# Redesigning a Minibinder Against a MoaD/ThiS Family Protein

One arginine stands apart at this site: it is the only contact residue on a helix, while the strands and loops around it supply phenylalanines, a histidine, a cysteine and more charge. The target is a MoaD/ThiS family protein from the Terrabacteria group, and the binder is a 65-residue minibinder. Structures and outcomes here are all computed, not measured: each verdict reflects how favorably a structure predictor judged that mutant's interface, and real binding is unknown.

Target sequence: MNVRVYATLRPIVGGKEAQLTTGAGDTFRQMIEEMITRWPELKREFFDSNGELRSNIHIFLNGRDVRYLGGLDTTIPENADVCIFPPVGGGMPR

Starting binder sequence: MSAREALERAKEMKKKGEPAMLKLEGYPYPLLVLEGKYYIYNDDTNEMREYTLEELEKLVEEVEQ

Computed backbone of the complex, before any changes:
Amino acid sequence: MNVRVYATLRPIVGGKEAQLTTGAGDTFRQMIEEMITRWPELKREFFDSNGELRSNIHIFLNGRDVRYLGGLDTTIPENADVCIFPPVGGGMPR
Amino acid sequence: MSAREALERAKEMKKKGEPAMLKLEGYPYPLLVLEGKYYIYNDDTNEMREYTLEELEKLVEEVEQ
Repeated sequence: MNVRVYATLRPIVGGKEAQLTTGAGDTFRQMIEEMITRWPELKREFFDSNGELRSNIHIFLNGRDVRYLGGLDTTIPENADVCIFPPVGGGMPR
Repeated sequence: MSAREALERAKEMKKKGEPAMLKLEGYPYPLLVLEGKYYIYNDDTNEMREYTLEELEKLVEEVEQ
């Protein structure tokens, strides 16, 4: 599937979207693991030093943060609209 | 969803305290609800600006004209 990425993730993946082999029927955990395999720099963008998903990383499924669904164990549905929004740096709305 | 529908959904999500990213039909940039605030992310400049509800109501009216 294609995952839209924003802000500081774009230079890491080399575009606005990442095309993955992960898709419908898989979990968001599998999606994140594939992304980290392809772009190892994403590991520290997504996870803290304890291995927990950073609280200011938002994985949106059809506009809803997956934390409010099943977290990373949420199953990706057919025709999912998926994007990842990282923390915004540089004195922006934080 | 229409810009009006997206704004009404954003208000609901903000009231719940739940983050959201919403696409507004007729407007090129997404509306975000983060940490109890509204933002528009300008996808061309990679800039995010906080908006008040009044500013968003005006934006939606302009989009739907």

That arginine is R10 of the target. In the starting model, the binder's D43 formed a salt bridge with it and N46 hydrogen-bonded to it. The binder's M21, L32, Y41 and M48 lay against a greasy patch centered on the target's F60 and F85. On the other side, binder residues E18 and P19 met the target's R64 and Y68, and L34 touched H58. Each mutant below was compared with the parent sequence, meaning the best design so far.

## 1. L34->Y

This swap replaced a leucine on the binder's second strand with tyrosine. The mutant was less likely to bind, by the model, and the parent sequence stayed as it was. L34 had rested on the target's H58, and Y34 did the same. The listed contacts therefore don't explain the drop.

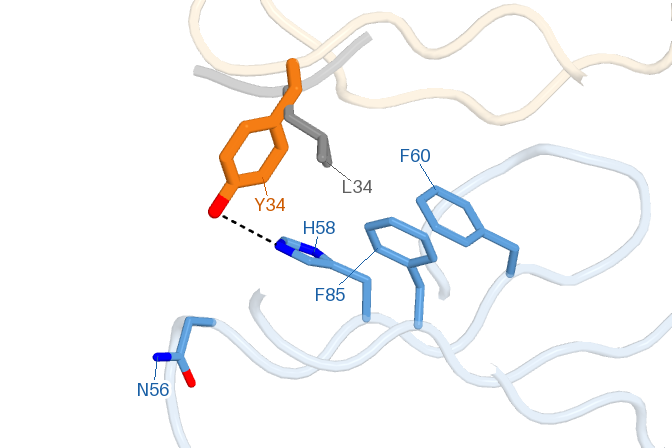
Binder swap L34->Y, with the old side chain in gray, the new one in orange and target residues N56, H58, F60 and F85 in blue. These views use one predicted model apiece and draw its polar contacts as dashes; a bond that most other predictions lack is treated as absent in the text.

## 2. P19->Y

Here a proline in the loop before the binder's first strand became tyrosine. Predicted affinity fell, and the swap was not kept. P19 had nestled among the target's H58, F60, D65 and Y68. Y19 kept all of these except F60, and the backbone hydrogen bond from the neighboring G17 to Y68 disappeared. The bulkier side chain may have fitted this pocket less well.

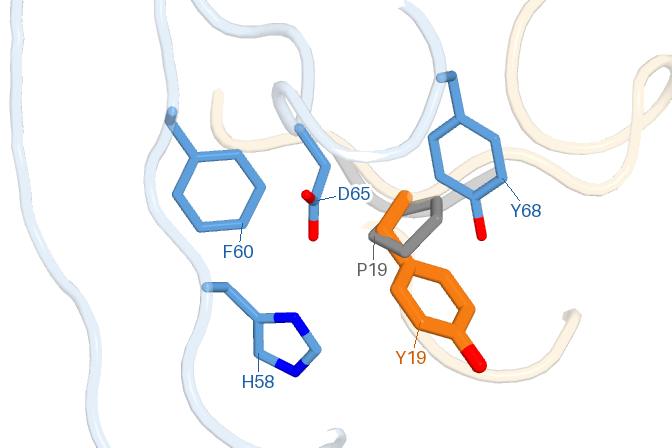
Binder swap P19->Y beside target residues H58, F60, D65 and Y68.

## 3. R9->I with M21->L

Two swaps came together, one on the first helix and one on the first strand. The model saw little difference from the parent sequence, which was retained. Neither R9 nor I9 had a steady target contact. M21 had covered the target's Y6, F60, C83 and F85. L21 kept the first three and the backbone pairing with G63, but lost F85. The pair alone could not show what either swap did.

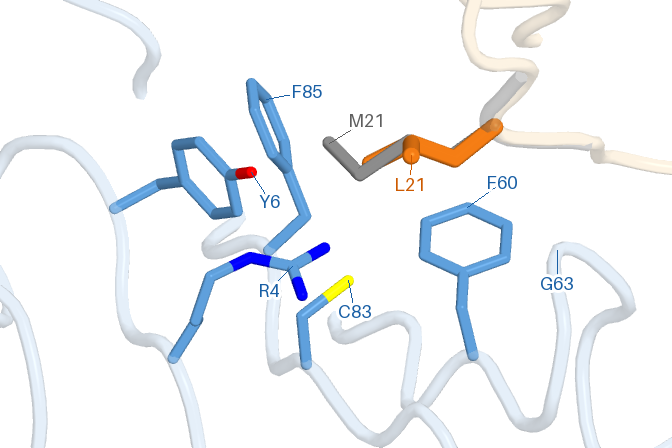
Binder swap M21->L, one of the pair, near target residues R4, Y6, F60, G63, C83 and F85.

## 4. E35->D

This swap shortened an acidic loop side chain by one carbon while keeping its charge. Predicted affinity was essentially unchanged, and the parent sequence stood. E35 had made only a marginal contact with the target's R94, and D35 made no steady one. With so little contact at the outset, there was probably little to lose.

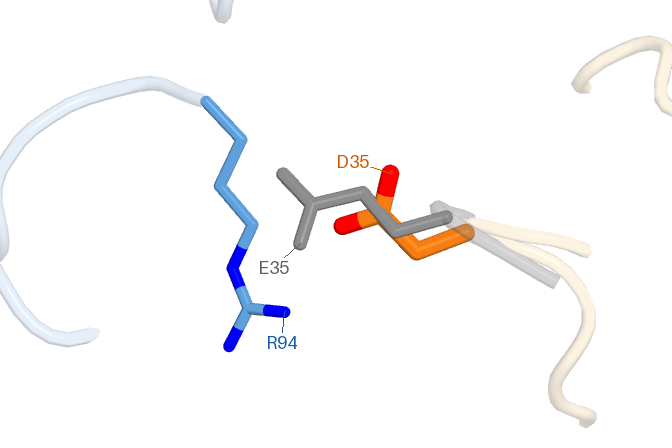
Binder swap E35->D near target residue R94.

## 5. E18->I

A charged loop residue gave way to a greasy one. The mutant was less likely to bind, by the model, so E18 remained. E18 had paired its negative charge with the target's R64 while also lying against Y68. I18 kept Y68 but could not replace the salt bridge, which probably accounts for the decline.

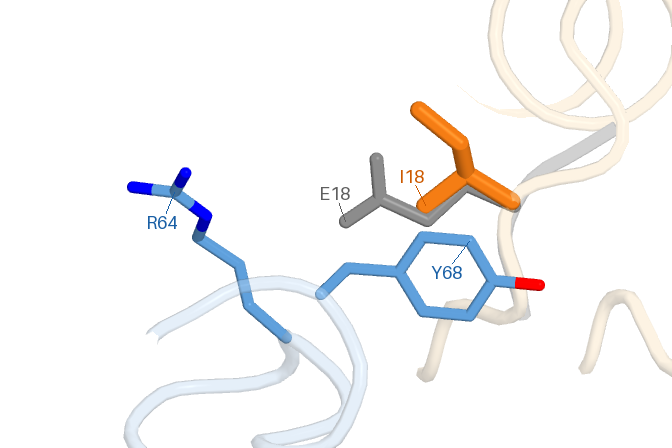
Binder swap E18->I near target residues R64 and Y68.

## 6. M21->L

The strand swap from the third mutant was now tried without its partner. This time the mutant was more likely to bind, by the model, and L21 was carried forward. L21 again touched the target's Y6, F60 and C83 and kept the backbone pairing with G63. It gave up M21's contact with F85, and G17's backbone hydrogen bond to Y68 was also lost. The contacts don't explain a gain. Set beside the earlier pair, the result hints that R9->I had offset the benefit, though R9->I was never tried alone.

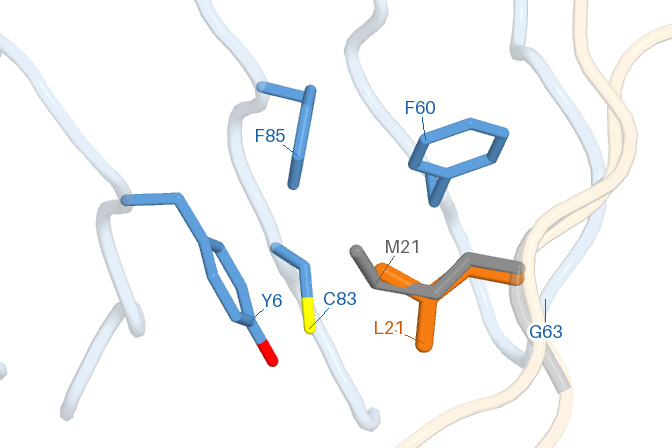
Binder swap M21->L on its own, near target residues Y6, F60, G63, C83 and F85.

## 7. N46->M

On the binder's fourth strand, a polar asparagine became methionine. Predicted affinity rose, and M46 joined the parent sequence. N46 had hydrogen-bonded to the target's R10, whereas M46 lay against A7. Two polar contacts nearby also went: Y41's hydrogen bond to the backbone of A7, and D43's salt bridge with K16. D43 still held R10, so the new greasy contact may have been worth more than the polar ones it displaced.

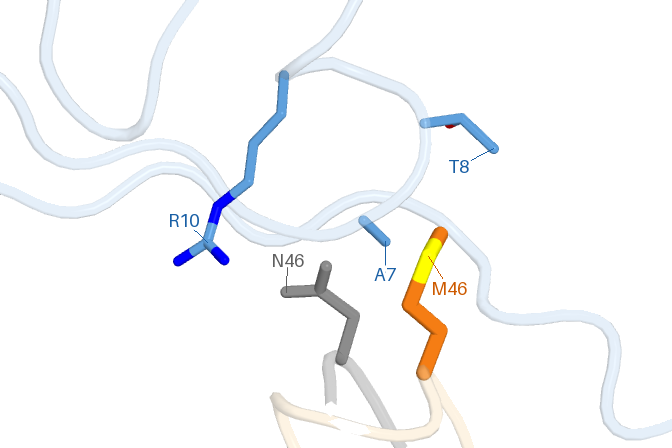
Binder swap N46->M near target residues A7, T8 and R10.

## 8. K23->P

This swap put proline in place of a lysine just after the binder's first strand. The mutant was less likely to bind, by the model, and K23 was retained. K23 had formed a salt bridge with the target's D81, despite sitting near the like-charged R4. P23 had no steady target contact. Losing the charge pair with D81 is the likeliest reason.

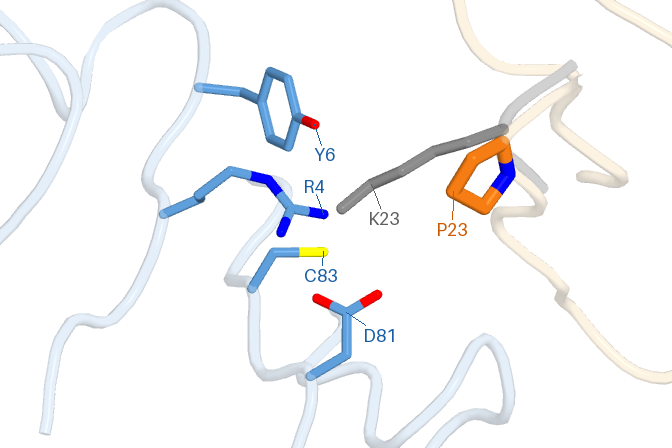
Binder swap K23->P near target residues R4, Y6, D81 and C83.

## 9. L32->V with M48->F

One swap trimmed a leucine on the second strand, and the other put an aromatic ring on the fourth. Together they made predicted affinity fall sharply, and neither was kept. V32 lost L32's contact with the target's F85. F48 kept M48's contacts with F85 and V88 and added M92, while L21 gained F85. The lost contact at 32 may have mattered, but the pair does not separate the two effects.

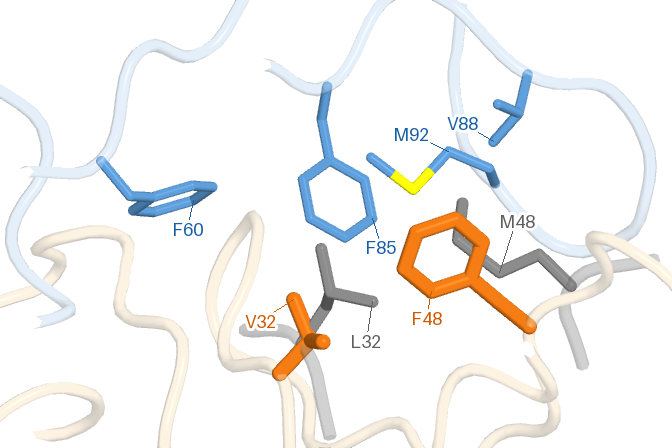
Binder swaps L32->V and M48->F near target residues F60, F85, V88 and M92.

## 10. M48->P

Proline replaced the same fourth-strand methionine, this time alone. The mutant was far less likely to bind, by the model, and M48 stayed. M48 had covered the target's F85 and V88, while P48 touched only M92. Elsewhere L21 picked up F85 and L32 picked up F60, which did not make up the difference. Proline generally fits poorly within a strand, and that may have contributed.

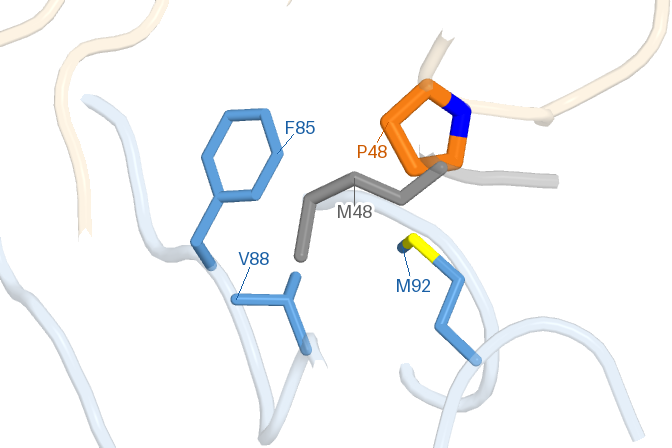
Binder swap M48->P near target residues F85, V88 and M92.

## 11. D43->Q

This loop swap removed a negative charge but kept a polar side chain of similar character. Predicted affinity dropped steeply, leaving the parent sequence unchanged. D43 had formed a salt bridge with the target's R10. Q43 made only faint contact with R10 and Y6. A neutral amide cannot supply the charge that R10 attracts, which is the probable cause.

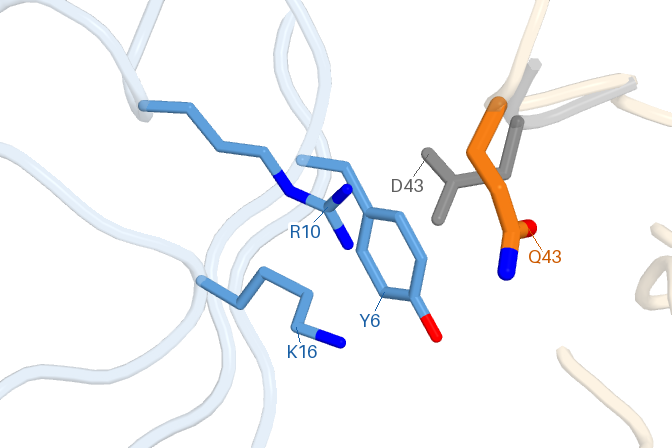
Binder swap D43->Q near target residues Y6, R10 and K16.

## 12. Y41->I

A third-strand tyrosine became the smaller, non-aromatic isoleucine. By the model, binding became much less likely, and Y41 was kept. Y41 had covered the target's Y6, F85 and V88, and I41 lost V88. New contacts appeared elsewhere: L32 with F60, D43's backbone with R10, and D44 with K16. They did not rescue the prediction, perhaps because isoleucine lacks the broad ring that had filled this spot.

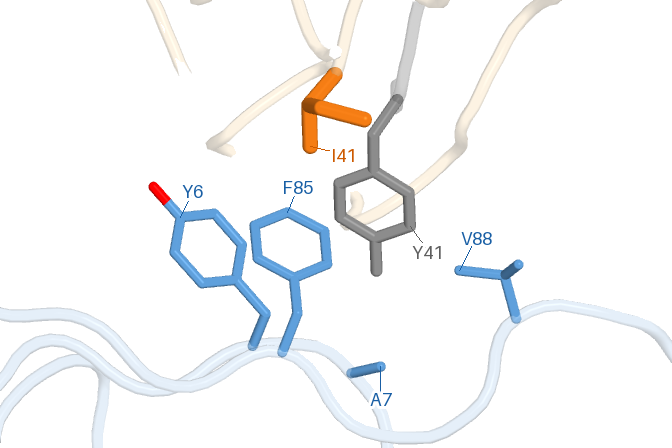
Binder swap Y41->I near target residues Y6, A7, F85 and V88.

## 13. L21->Q

The first strand's leucine was exchanged for polar glutamine. Predicted affinity fell heavily, and L21 remained. L21 had rested on the target's Y6 and F60. Q21 touched F60 and C83 and kept the backbone pairing with G63. L32 gained F60 and D43 regained K16, yet the mutant still fared poorly. Placing a polar amide against a mostly greasy surface is the likely cost.

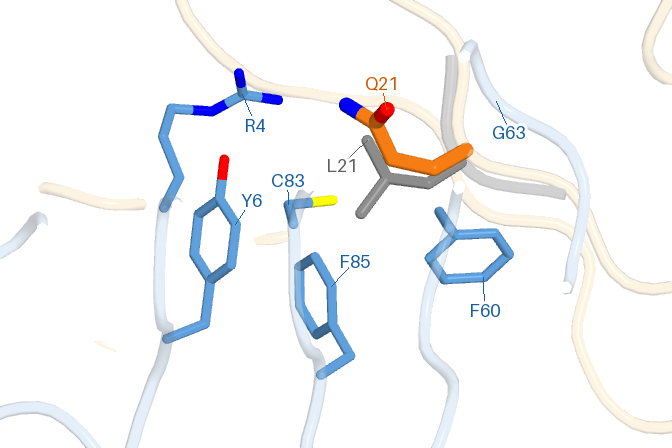
Binder swap L21->Q near target residues R4, Y6, F60, G63, C83 and F85.

## 14. E18->Q with L21->F

Two swaps came together: a loop glutamate became glutamine, and the first strand's leucine became phenylalanine. The mutant was more likely to bind, by the model, and both were carried forward. Q18 exchanged the salt bridge with the target's R64 for a hydrogen bond and stayed against Y68. F21 kept Y6, F60 and the G63 backbone pairing while adding C83 and F85. The wider greasy contact at 21 may have helped, but the swaps were not tested separately.

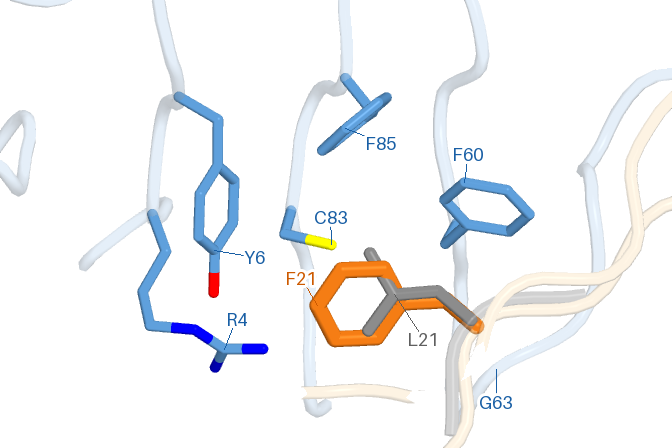
Binder swap L21->F, one of the pair, near target residues R4, Y6, F60, G63, C83 and F85.

## 15. F21->H

Histidine kept a ring at position 21 but made it smaller and more polar. Predicted affinity fell by a large margin, and F21 was retained. H21 still touched the target's Y6, F60 and C83, paired with G63 through its backbone, and gained a hydrogen bond to Y6. It lost F85. The added polarity probably suited this greasy patch badly, even with a new hydrogen bond.

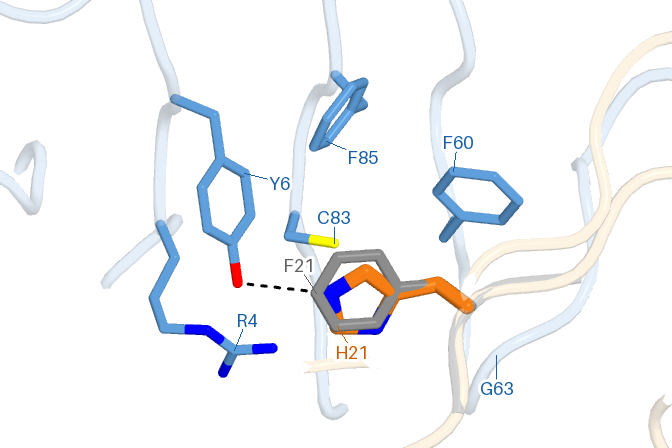
Binder swap F21->H near target residues R4, Y6, F60, G63, C83 and F85.

## 16. L34->Q

Position 34 on the second strand was revisited with glutamine. The mutant was less likely to bind, by the model, and L34 stayed. L34 had rested on the target's H58, whereas Q34 made only slight contact with H58 and F85. Glutamine's polarity may explain the weaker contact.

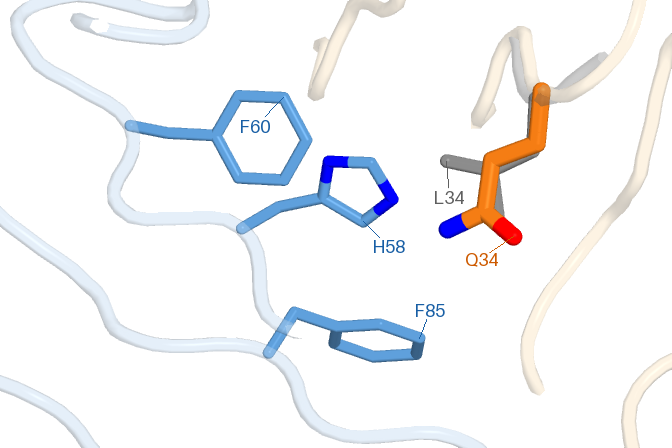
Binder swap L34->Q near target residues H58, F60 and F85.

## 17. F21->S with L34->V

These swaps shortened side chains on two neighboring strands. Together they sent predicted affinity down sharply, and neither was kept. S21 held only F60 and the G63 backbone pairing, losing the target's Y6, C83 and F85. V34 still touched H58. Y41 gained A7, while D43 gained K16 but lost Y6. The stripped contact at 21 looks the likelier cause, though this pair cannot prove it.

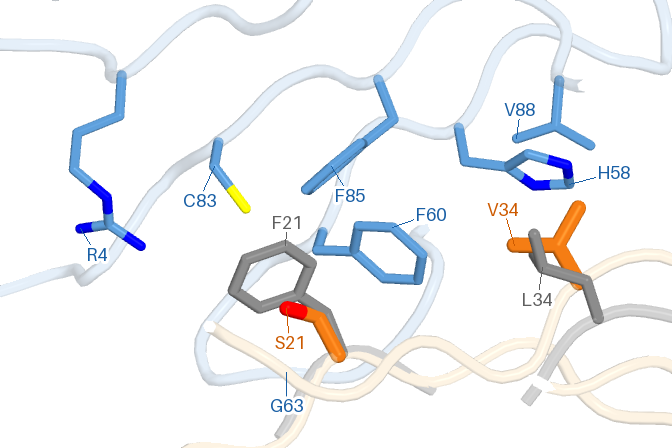
Binder swaps F21->S and L34->V near target residues R4, H58, F60, G63, C83, F85 and V88.

## 18. P19->E with L32->I

One swap brought a negative charge into the loop, and the other reshaped a greasy residue on the second strand. The pair was far less likely to bind, by the model, and the parent sequence held. E19 kept H58, F60 and Y68 and gained a hydrogen bond to Y68, but now sat near the like-charged D65 of the target. I32 kept L32's contact with F85. Repulsion at 19 is a plausible reason, though the swaps were not separated.

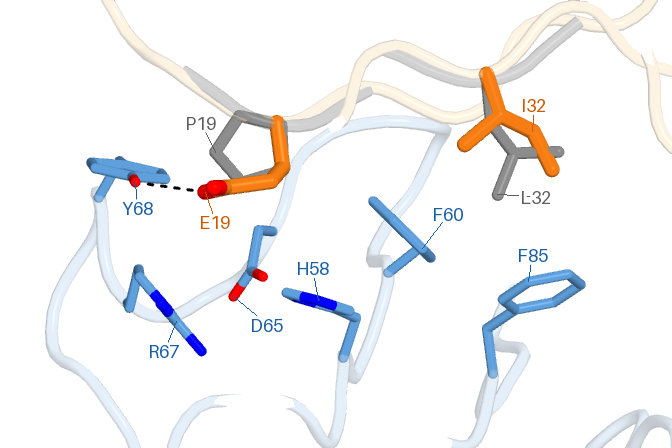
Binder swaps P19->E and L32->I near target residues H58, F60, D65, R67, Y68 and F85.

## 19. F21->S

The serine swap was repeated without a partner. Predicted affinity again fell far, and F21 stayed. As before, S21 kept F60 and the G63 backbone pairing but lost the target's Y6, C83 and F85. This swap was therefore enough by itself for a large predicted loss, probably because serine is too small and polar to cover the patch. What L34->V added remains unknown.

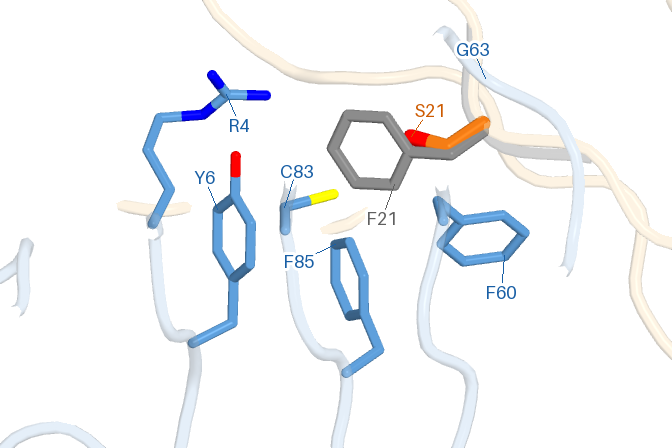
Binder swap F21->S near target residues R4, Y6, F60, G63, C83 and F85.

## The final sequence

The overall best was the parent sequence left standing after the last mutant. It carried E18->Q, M21->F and N46->M relative to the start, and was far more likely to bind, by the model.

Final binder sequence: MSAREALERAKEMKKKGQPAFLKLEGYPYPLLVLEGKYYIYNDDTMEMREYTLEELEKLVEEVEQ

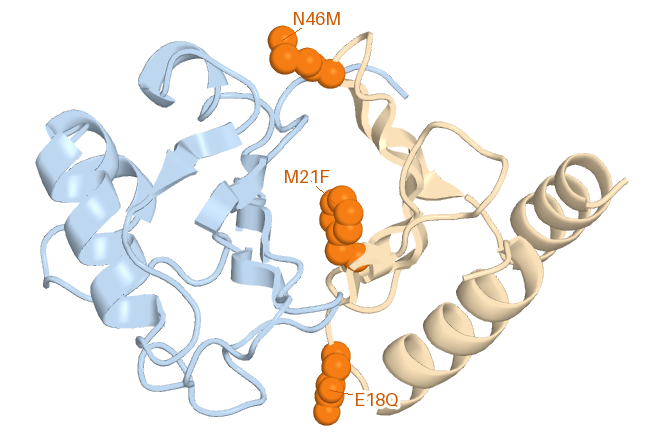
The whole final complex, with the target in pale blue, the binder in pale orange and the side chains changed from the start as orange spheres.

## What this target wants from a binder

The predictions favored a greasy center with charged and polar contacts around it. Position 21 mattered most clearly: leucine improved on methionine, and phenylalanine arrived in a further gain shared with E18->Q. Glutamine, histidine and serine were each heavily penalized there. A large greasy side chain facing the target's Y6, F60, C83 and F85 is the model's preference.

Around that center, the predictions favored tyrosine at 41 and methionine at 48, with proline at 48 to be avoided. Phenylalanine at 48 and the variants at 32 were tried only in pairs, so those positions remain open. Methionine at 46 was favored over asparagine, and leucine at 34 over tyrosine or glutamine.

At the edges, charge counted. Aspartate at 43 should be kept for the target's R10, and lysine at 23 for D81. Position 18 appears to want a polar partner for R64: isoleucine did worse, while glutamine's own effect was not isolated. Proline at 19 was favored over tyrosine, and a negative charge there, close to D65, looks risky. Position 35 tolerated aspartate with little predicted change, so it offers less to gain.